User: What is the target, and where does the nanobody sit on it?

Target: MTDRVLQAKAEALQRCLARIRATCPATAEALSRDIDAQDIVSVNLIRAVQLAVDMASHATVAEGVPPPTTMAESFDRLADAGRIEPDLARRLRSAVGFRNLAVHAYDRMDWAVVHALATTRLGDLEALARALLVPPTPRAPSRR

Starting nanobody: EVQLVESGGGLVQAGGSLRLSCVASGIPLLSDFLAWYRQPPGNERDWVATIVGGRIDYADSVKGRFTVSRDNAKNTLYLQMNSLEPEDTATYYCWDFDENIWGQGTLVTVSS

In silico complex, binder last:
């Protein structure tokens, strides 16, 4: 069954990722010197992580799994339900940890970390979206 | 208990070399997102290098002199430091981003 809420969130997520890819400089040092790129990359990365959390939370309700108590817990619940691999859930939790730090301590942002996430971890967000747009397959809870 | 332990620091003369190691315990393998940072005496912690998967990035101040590598069989991250300068004097830390753990640090002192 097609889930239009998830489809809309996945499209918004792809737009955020496209903006990051179009703007992020080739090196962390270049990003640390480019205020405009910093703003575009950080805002869209924060938004992309939030969309992933929203998608995961929506999917846990649809799967009938217990509702999460934190933003990051949704990924663990999906891994337990066999919807995503445990390693992907762990990397998505790390992305939430970064998003929380960026929101609360943006004046001390580590642009080397932002650059690494923007250039190497966007695929994790895409993988989550792909996994959730496919109807669930029955599976035993994965081990951690 | 998950821990990172740095080693290989010490006193070295300018122009010399050291190799730092970061070994993980309590996890079967270091994550694919690792970094080296350093804290000069009395100063803030500075980024040195990042390795994510096969991609390695360096701070401009160490490019060409420092090399990061990893050995998955030994669950170890390395920092090879060549052409050391007194400005490289610092406590060096490794960081595993996905586990959000830091080592306790290893002191490198570069003398004239």
């Amino acid at each position: 069954m097609t889930d239009r809420v998830l489809q809309a969130k996945a499209e918004a997520l792809q737009r955020c990722l496209a903006r990051i890819r179009a703007t992020c400089p080739a090196t962390a040092e270049a990003l640390s010197r480019d205020i405009d790129a910093q703003d575009i990359v950080s805002v869209n990365l924060i938004r992309a992580v939030q969309l992933a959390v929203d998608m995961a939370s929506h999917a846990t309700v649809a799967e009938g799994v217990p509702p999460p108590t934190t933003m990051a817990e949704s990924f663990d619940r999906l891994a337990d339900a066999g919807r995503i691999e445990p390693d992907l859930a762990r990397r998505l939790r790390s992305a939430v940890g970064f998003r929380n730090l960026a929101v609360h301590a943006y004046d001390r942002m580590d642009w080397a970390v932002v650059h690494a996430l923007a250039t190497t971890r966007l695929g994790d967000l895409e993988a989550l979206a792909r996994a959730l747009l496919v109807p669930p397959t029955p599976r035993a809870p994965s081990r951690r | 208990e998950v821990q990172l332990v740095e080693s290989g620091g010490g006193l070295v003369q300018a122009g010399g070399s050291l190799r730092l190691s970061c070994v993980a315990s309590g996890i079967p393998l270091l994550s694919d997102f690792l970094a080296w940072y350093r804290q000069p005496p009395g100063n803030e912690r500075d980024w040195v290098a990042t390795i994510v998967g096969g991609r390695i990035d360096y701070a401009d101040s160490v490019k060409g002199r420092f090399t990061v590598s990893r050995d998955n069989a030994k669950n170890t991250l390395y920092l090879q430091m060549n052409s050391l300068e007194p400005e490289d004097t610092a406590t060096y830390y490794c960081w595993d981003f996905d586990e959000n753990i830091w080592g306790q640090g290893t002191l490198v002192t570069v003398s004239s």

Expert: It is a DUF86 domain-containing protein from Gammaproteobacteria, possibly just one domain. The site is mostly helical, spanning target residues 27–33, 90–98 and 110–121. Every structure and binding outcome here is a computed prediction, with nothing measured. Each variant mutates the nanobody, numbered sequentially, and is compared with the incumbent, the best design so far.

User: What do V52R, Y58R and F97G do together?

Expert: Val52 rests on target Thr120, Tyr58 grazes Glu29, and CDR3's Phe97 packs against Ser94, Phe98, Val113 and Leu117. The variant ranks far worse, with no reliable pose. Losing the ring probably leaves a hydrophobic gap, but no mutation is isolated.

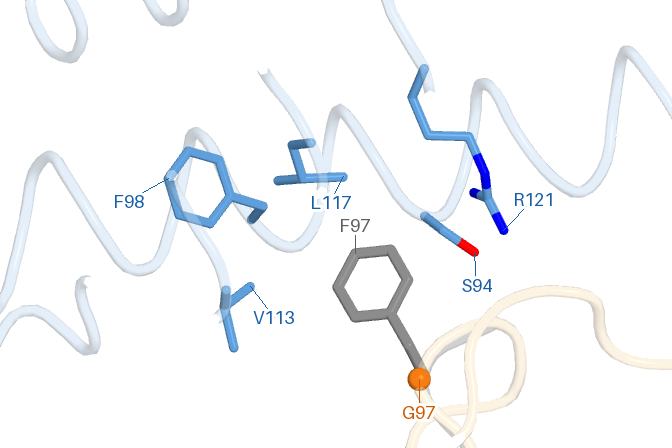
F97G overlaid on the incumbent's pose near target Phe98, Val113 and Leu117, with the old side chain gray, the new orange and the target blue. Each close-up shows one of several predicted models, with close polar atoms joined by dashes; only those that persist from model to model count as bonds in the text.

User: And F97W?

Expert: Phe97 covers that same largely nonpolar target patch. Tryptophan scores far below it, and the placement becomes uncertain. The larger ring may not fit.

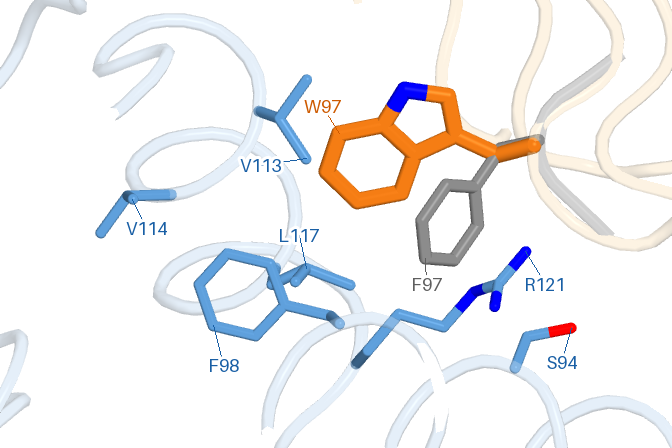
F97W overlaid on the incumbent's pose, near target Phe98, Val113 and Leu117.

User: What about A59V in CDR2?

Expert: Ala59 only brushes target Glu29. Valine ranks worse and yields no dependable pose, which so faint a contact does not explain.

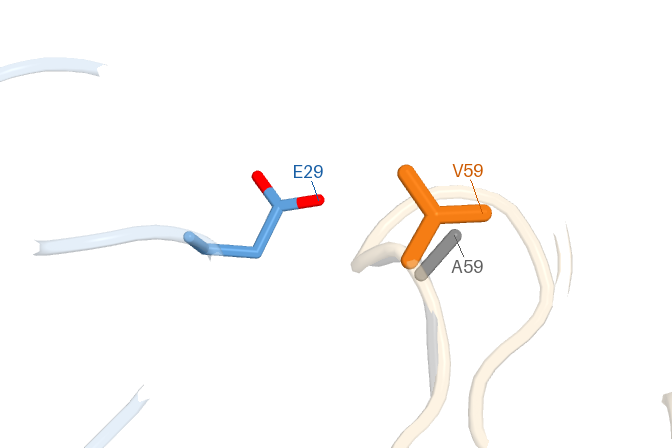
A59V beside target Glu29.

User: How does E99Q fare?

Expert: Glu99, in CDR3, lies at the edge of target Arg90. The mutation is predicted to be very damaging, leaving the pose unresolved. Lost charge attraction might contribute, though the contact is marginal.

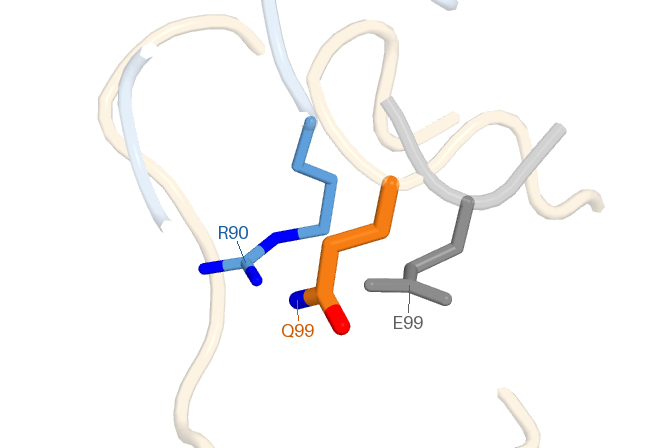
E99Q beside target Arg90.

User: What happens with F33L?

Expert: CDR1's Phe33 lies against target Val113, Ala116, Leu117 and Arg121. Leucine ranks far worse, without a convincing pose. Though hydrophobic, it probably cannot cover as much helix surface as a flat ring.

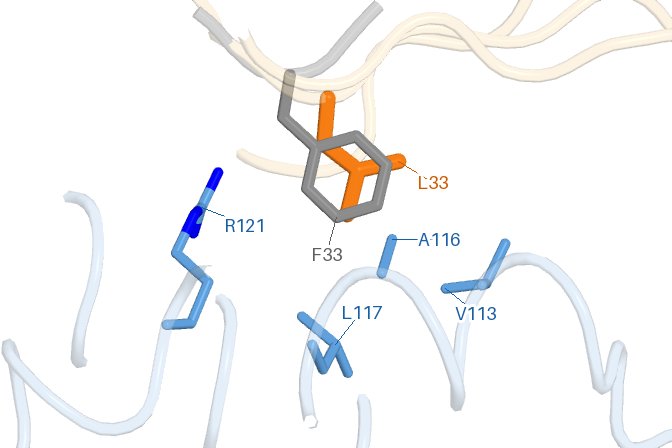
F33L with target Val113, Ala116, Leu117 and Arg121.

User: And D98G?

Expert: Asp98, in CDR3, forms salt bridges with target Arg90 and Arg121 and hydrogen bonds with Ser94. Glycine scores far below the incumbent, and no clear pose emerges. It removes the carboxylate linking both arginines and may loosen the loop.

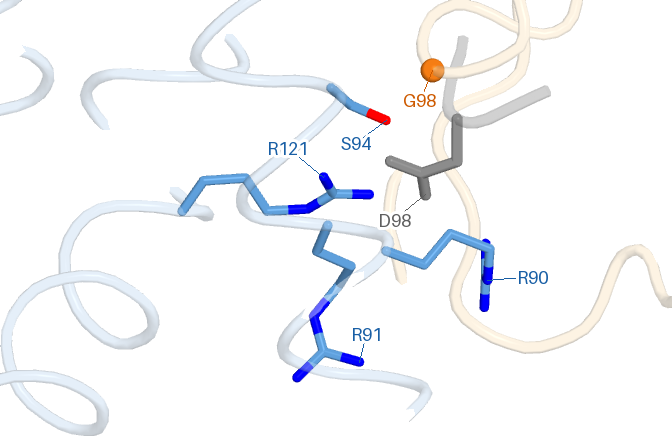
D98G overlaid on the incumbent's pose, near target Arg90, Ser94 and Arg121.

User: What does T50D do?

Expert: CDR2's Thr50 lightly touches target Ala116. This variant ranks far worse and cannot be placed reliably. A charge beside a nonpolar surface may be costly to shield from water.

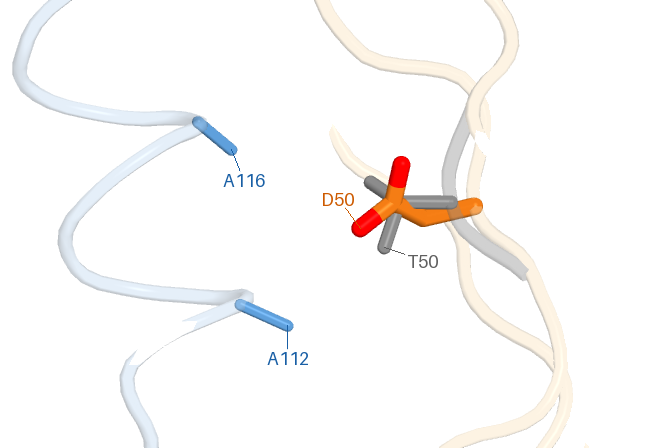
T50D overlaid on the incumbent's pose, near target Ala112 and Ala116.

User: How about F33E, R55Q and D98E?

Expert: Phe33 covers the target helix around Leu117, CDR2's Arg55 hydrogen-bonds to the backbone of target Ala26, and Asp98 bridges the arginines. The combination ranks worse, with an uncertain pose. Replacing a ring with an acid is a plausible cause, but the effects cannot be separated.

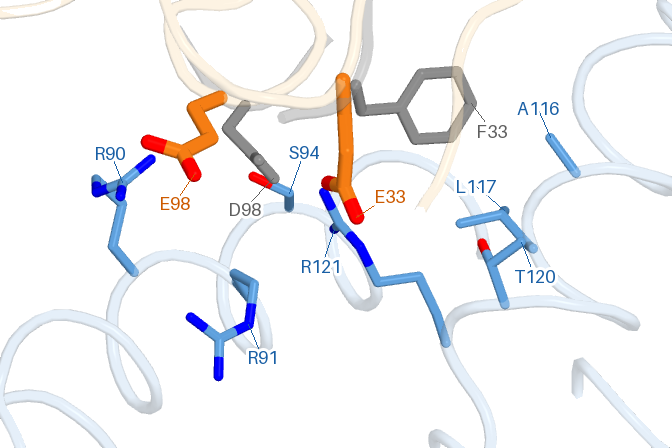
F33E and D98E overlaid on the incumbent's pose, near target Arg90, Leu117 and Arg121.

User: What about P28L, L29S and I56T?

Expert: Pro28 and Leu29 in CDR1 and Ile56 in CDR2 have no lasting target contact. The variant ranks better and becomes the incumbent. The new residues make none either, but nanobody Asp57 gains a hydrogen bond to the backbone of target Ala28. The loops may settle differently, though no single mutation can be credited.

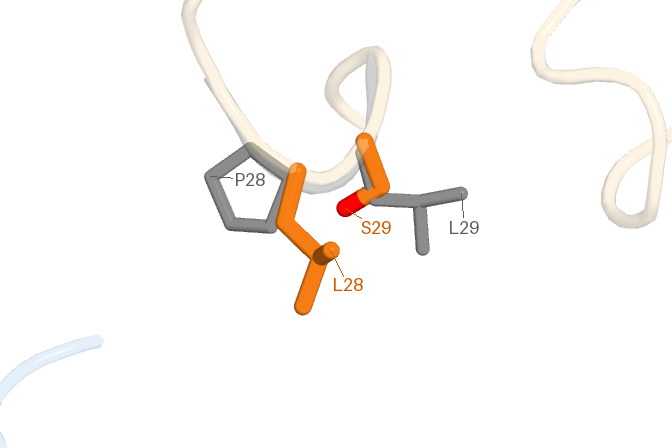
P28L and L29S, with no target residue close enough to draw.

User: And Y58K on that background?

Expert: Tyr58 skims target Glu29. Lysine is predicted to be advantageous and is carried forward. It too only skims Glu29, so the contacts offer no explanation, although longer-range charge attraction could help.

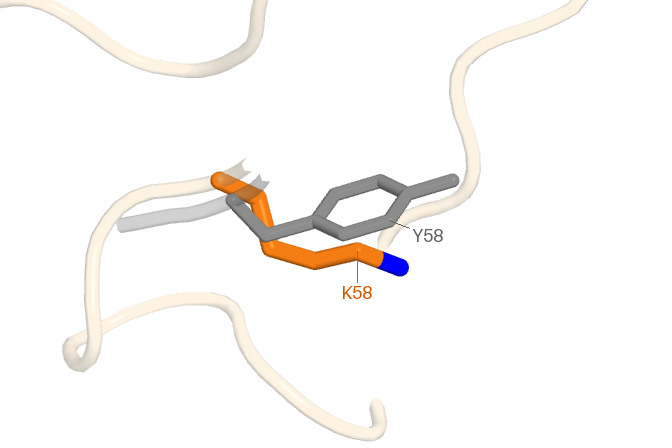
Y58K, with no target residue within drawing range.

User: What do S31Y, A59N and F97Q do?

Expert: CDR1's Ser31 grazes target Arg90, Ala59 grazes Glu29, and Phe97 packs against Ser94, Val113 and Leu117. Together they score far below the incumbent, giving no trustworthy pose. Polar glutamine probably suits that patch poorly, but the other mutations may contribute.

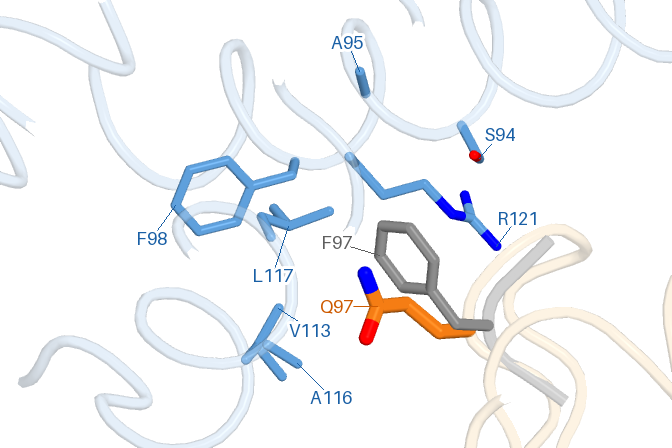
F97Q overlaid on the incumbent's pose, near target Ser94, Val113 and Leu117.

User: How does E99N compare?

Expert: Glu99 now forms a salt bridge with target Arg90. Asparagine is predicted to be tolerated, ranking about level, so the incumbent stays. Asn99 hardly reaches Arg90, and nanobody Asp98 also loses its bridge there. Charge at 99 therefore seems dispensable here, and lost charge alone is a doubtful explanation for E99Q, which had a different background.

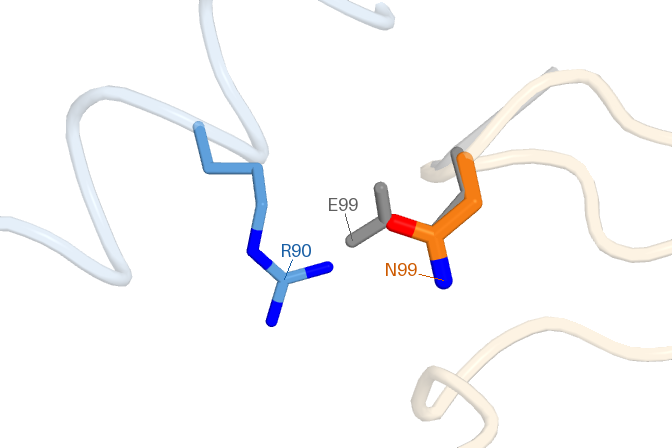
E99N beside target Arg90.

User: And D32N?

Expert: CDR1's Asp32 makes a salt bridge with target Arg121. The mutation is predicted to be severely damaging, with no settled pose. Asparagine is nearly the same size, so the missing charge is the likely cause.

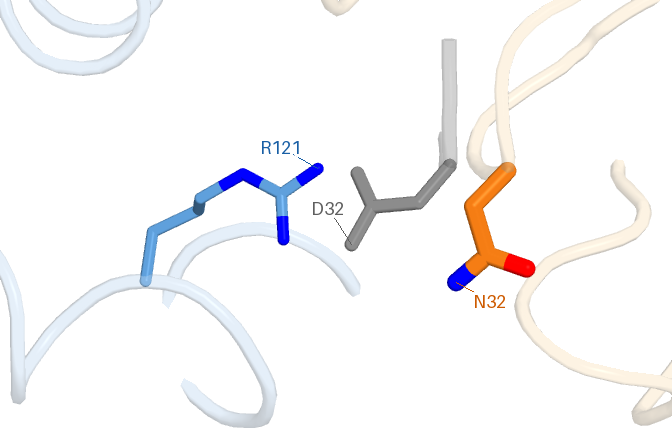
D32N beside target Arg121.

User: What about D32E, F33M and R55Y?

Expert: Asp32 pairs with target Arg121, Phe33 contacts Ala116, Leu117 and Arg121, and Arg55 now hydrogen-bonds to the backbone of Thr119. The variant ranks far worse, and its pose shifts. Glu32 merely brushes target Arg91, Met33 keeps Ala116 and Leu117, and Tyr55 rests on Thr120. Nanobody Asp98 loses its Arg90 bridge. With both 32 and 33 off Arg121, disruption there may explain the drop.

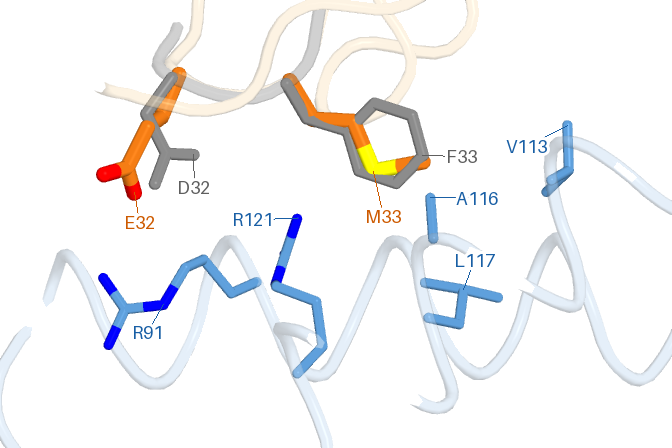
D32E and F33M with target Arg91, Ala116, Leu117 and Arg121.

User: What happens with F97R?

Expert: Phe97 sits on target Ser94, Val113 and Leu117. Arginine scores far below it, and the nanobody adopts a different pose. Arg97 hydrogen-bonds to target Ser57, Ser74 and the Thr70 backbone, packing against Thr69, Thr70 and Met71. The original patch probably accommodates a charge poorly.

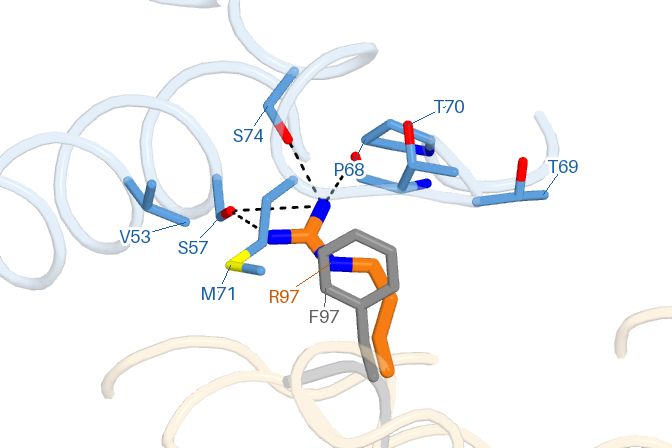
F97R near target Ser57, Thr70, Met71 and Ser74, with the old binder overlaid on the new pose.

User: And R55Y alone?

Expert: Arg55 has its hydrogen bond to the backbone of target Thr119. Tyrosine ranks better and joins the incumbent. It hydrogen-bonds to target His115 and packs against His115, Ala116, Thr119 and Thr120, apparently gaining broad contact while keeping a polar link. This suggests that D32E, F33M or both caused the earlier triple's decline.

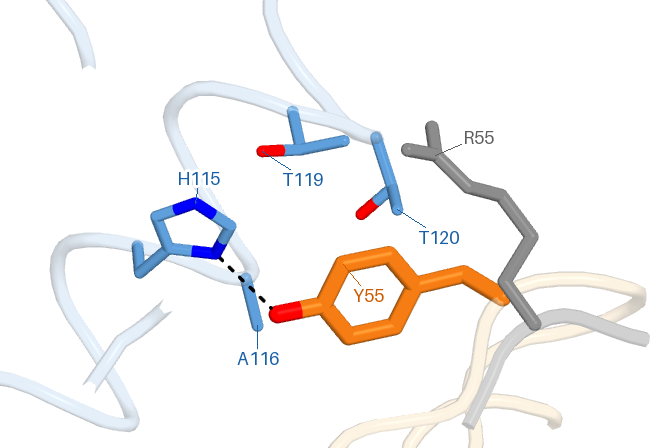
R55Y with target His115, Ala116, Thr119 and Thr120.

User: What does F33L do with Tyr55 present?

Expert: Phe33 spans target Val113, Ala116, Leu117 and Arg121. Leucine again ranks far worse. It only grazes the last three, and nanobody Tyr55 loses its packing against His115, Ala116 and Thr119. The ring at 33 seems to help seat CDR2 as well.

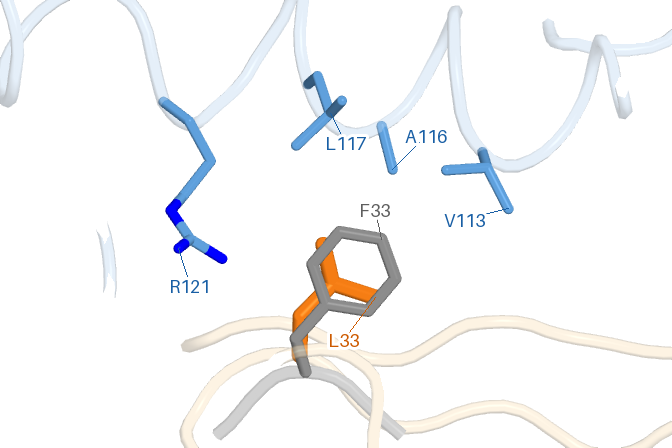
F33L near target Val113, Ala116, Leu117 and Arg121.

User: Which design is best overall?

Expert: The one carrying P28L, L29S, R55Y, I56T and Y58K. It ranks far better than the start, and its interface is predicted with confidence.

Final nanobody: EVQLVESGGGLVQAGGSLRLSCVASGILSLSDFLAWYRQPPGNERDWVATIVGGYTDKADSVKGRFTVSRDNAKNTLYLQMNSLEPEDTATYYCWDFDENIWGQGTLVTVSS

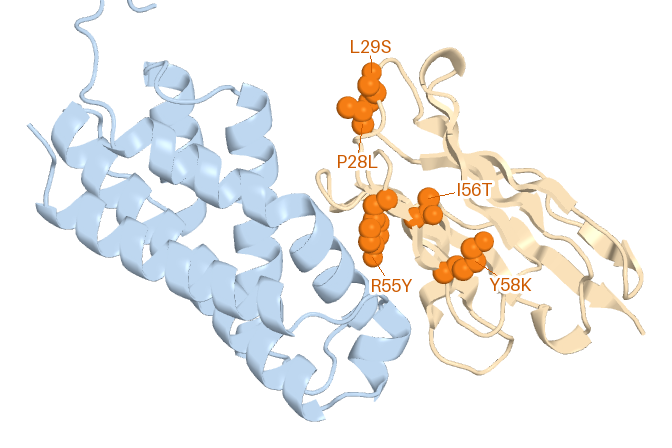
The final complex, with the target pale blue, the nanobody pale orange and side chains differing from the start as orange spheres.

User: What does this target want from a binder?

Expert: The predictions favor phenylalanine at nanobody positions 33 and 97, covering the nonpolar surface around target Val113 and Leu117. They favor aspartate at 32 and 98, both pairing with target Arg121, with Asp98 also reaching Arg90 and Ser94. Tyrosine at 55 suits the helix from target His115 to Thr120, and lysine is preferred to tyrosine at 58.

Other modelled contacts go untested individually: nanobody Tyr37 with target Asp110, Trp47 with Ala28 and Ala112, Val52 with Thr120, Asp57 with Ala28, Asp60 with Arg33, and Trp95 with Val113.

The predictions argue against shrinking the ring at 33, enlarging or charging the one at 97, removing either aspartate's charge at 32 or 98, or placing an acid at 50. Even light contacts deserve caution: valine at 59 and glutamine at 99 both rank worse, although asparagine at 99 is tolerated.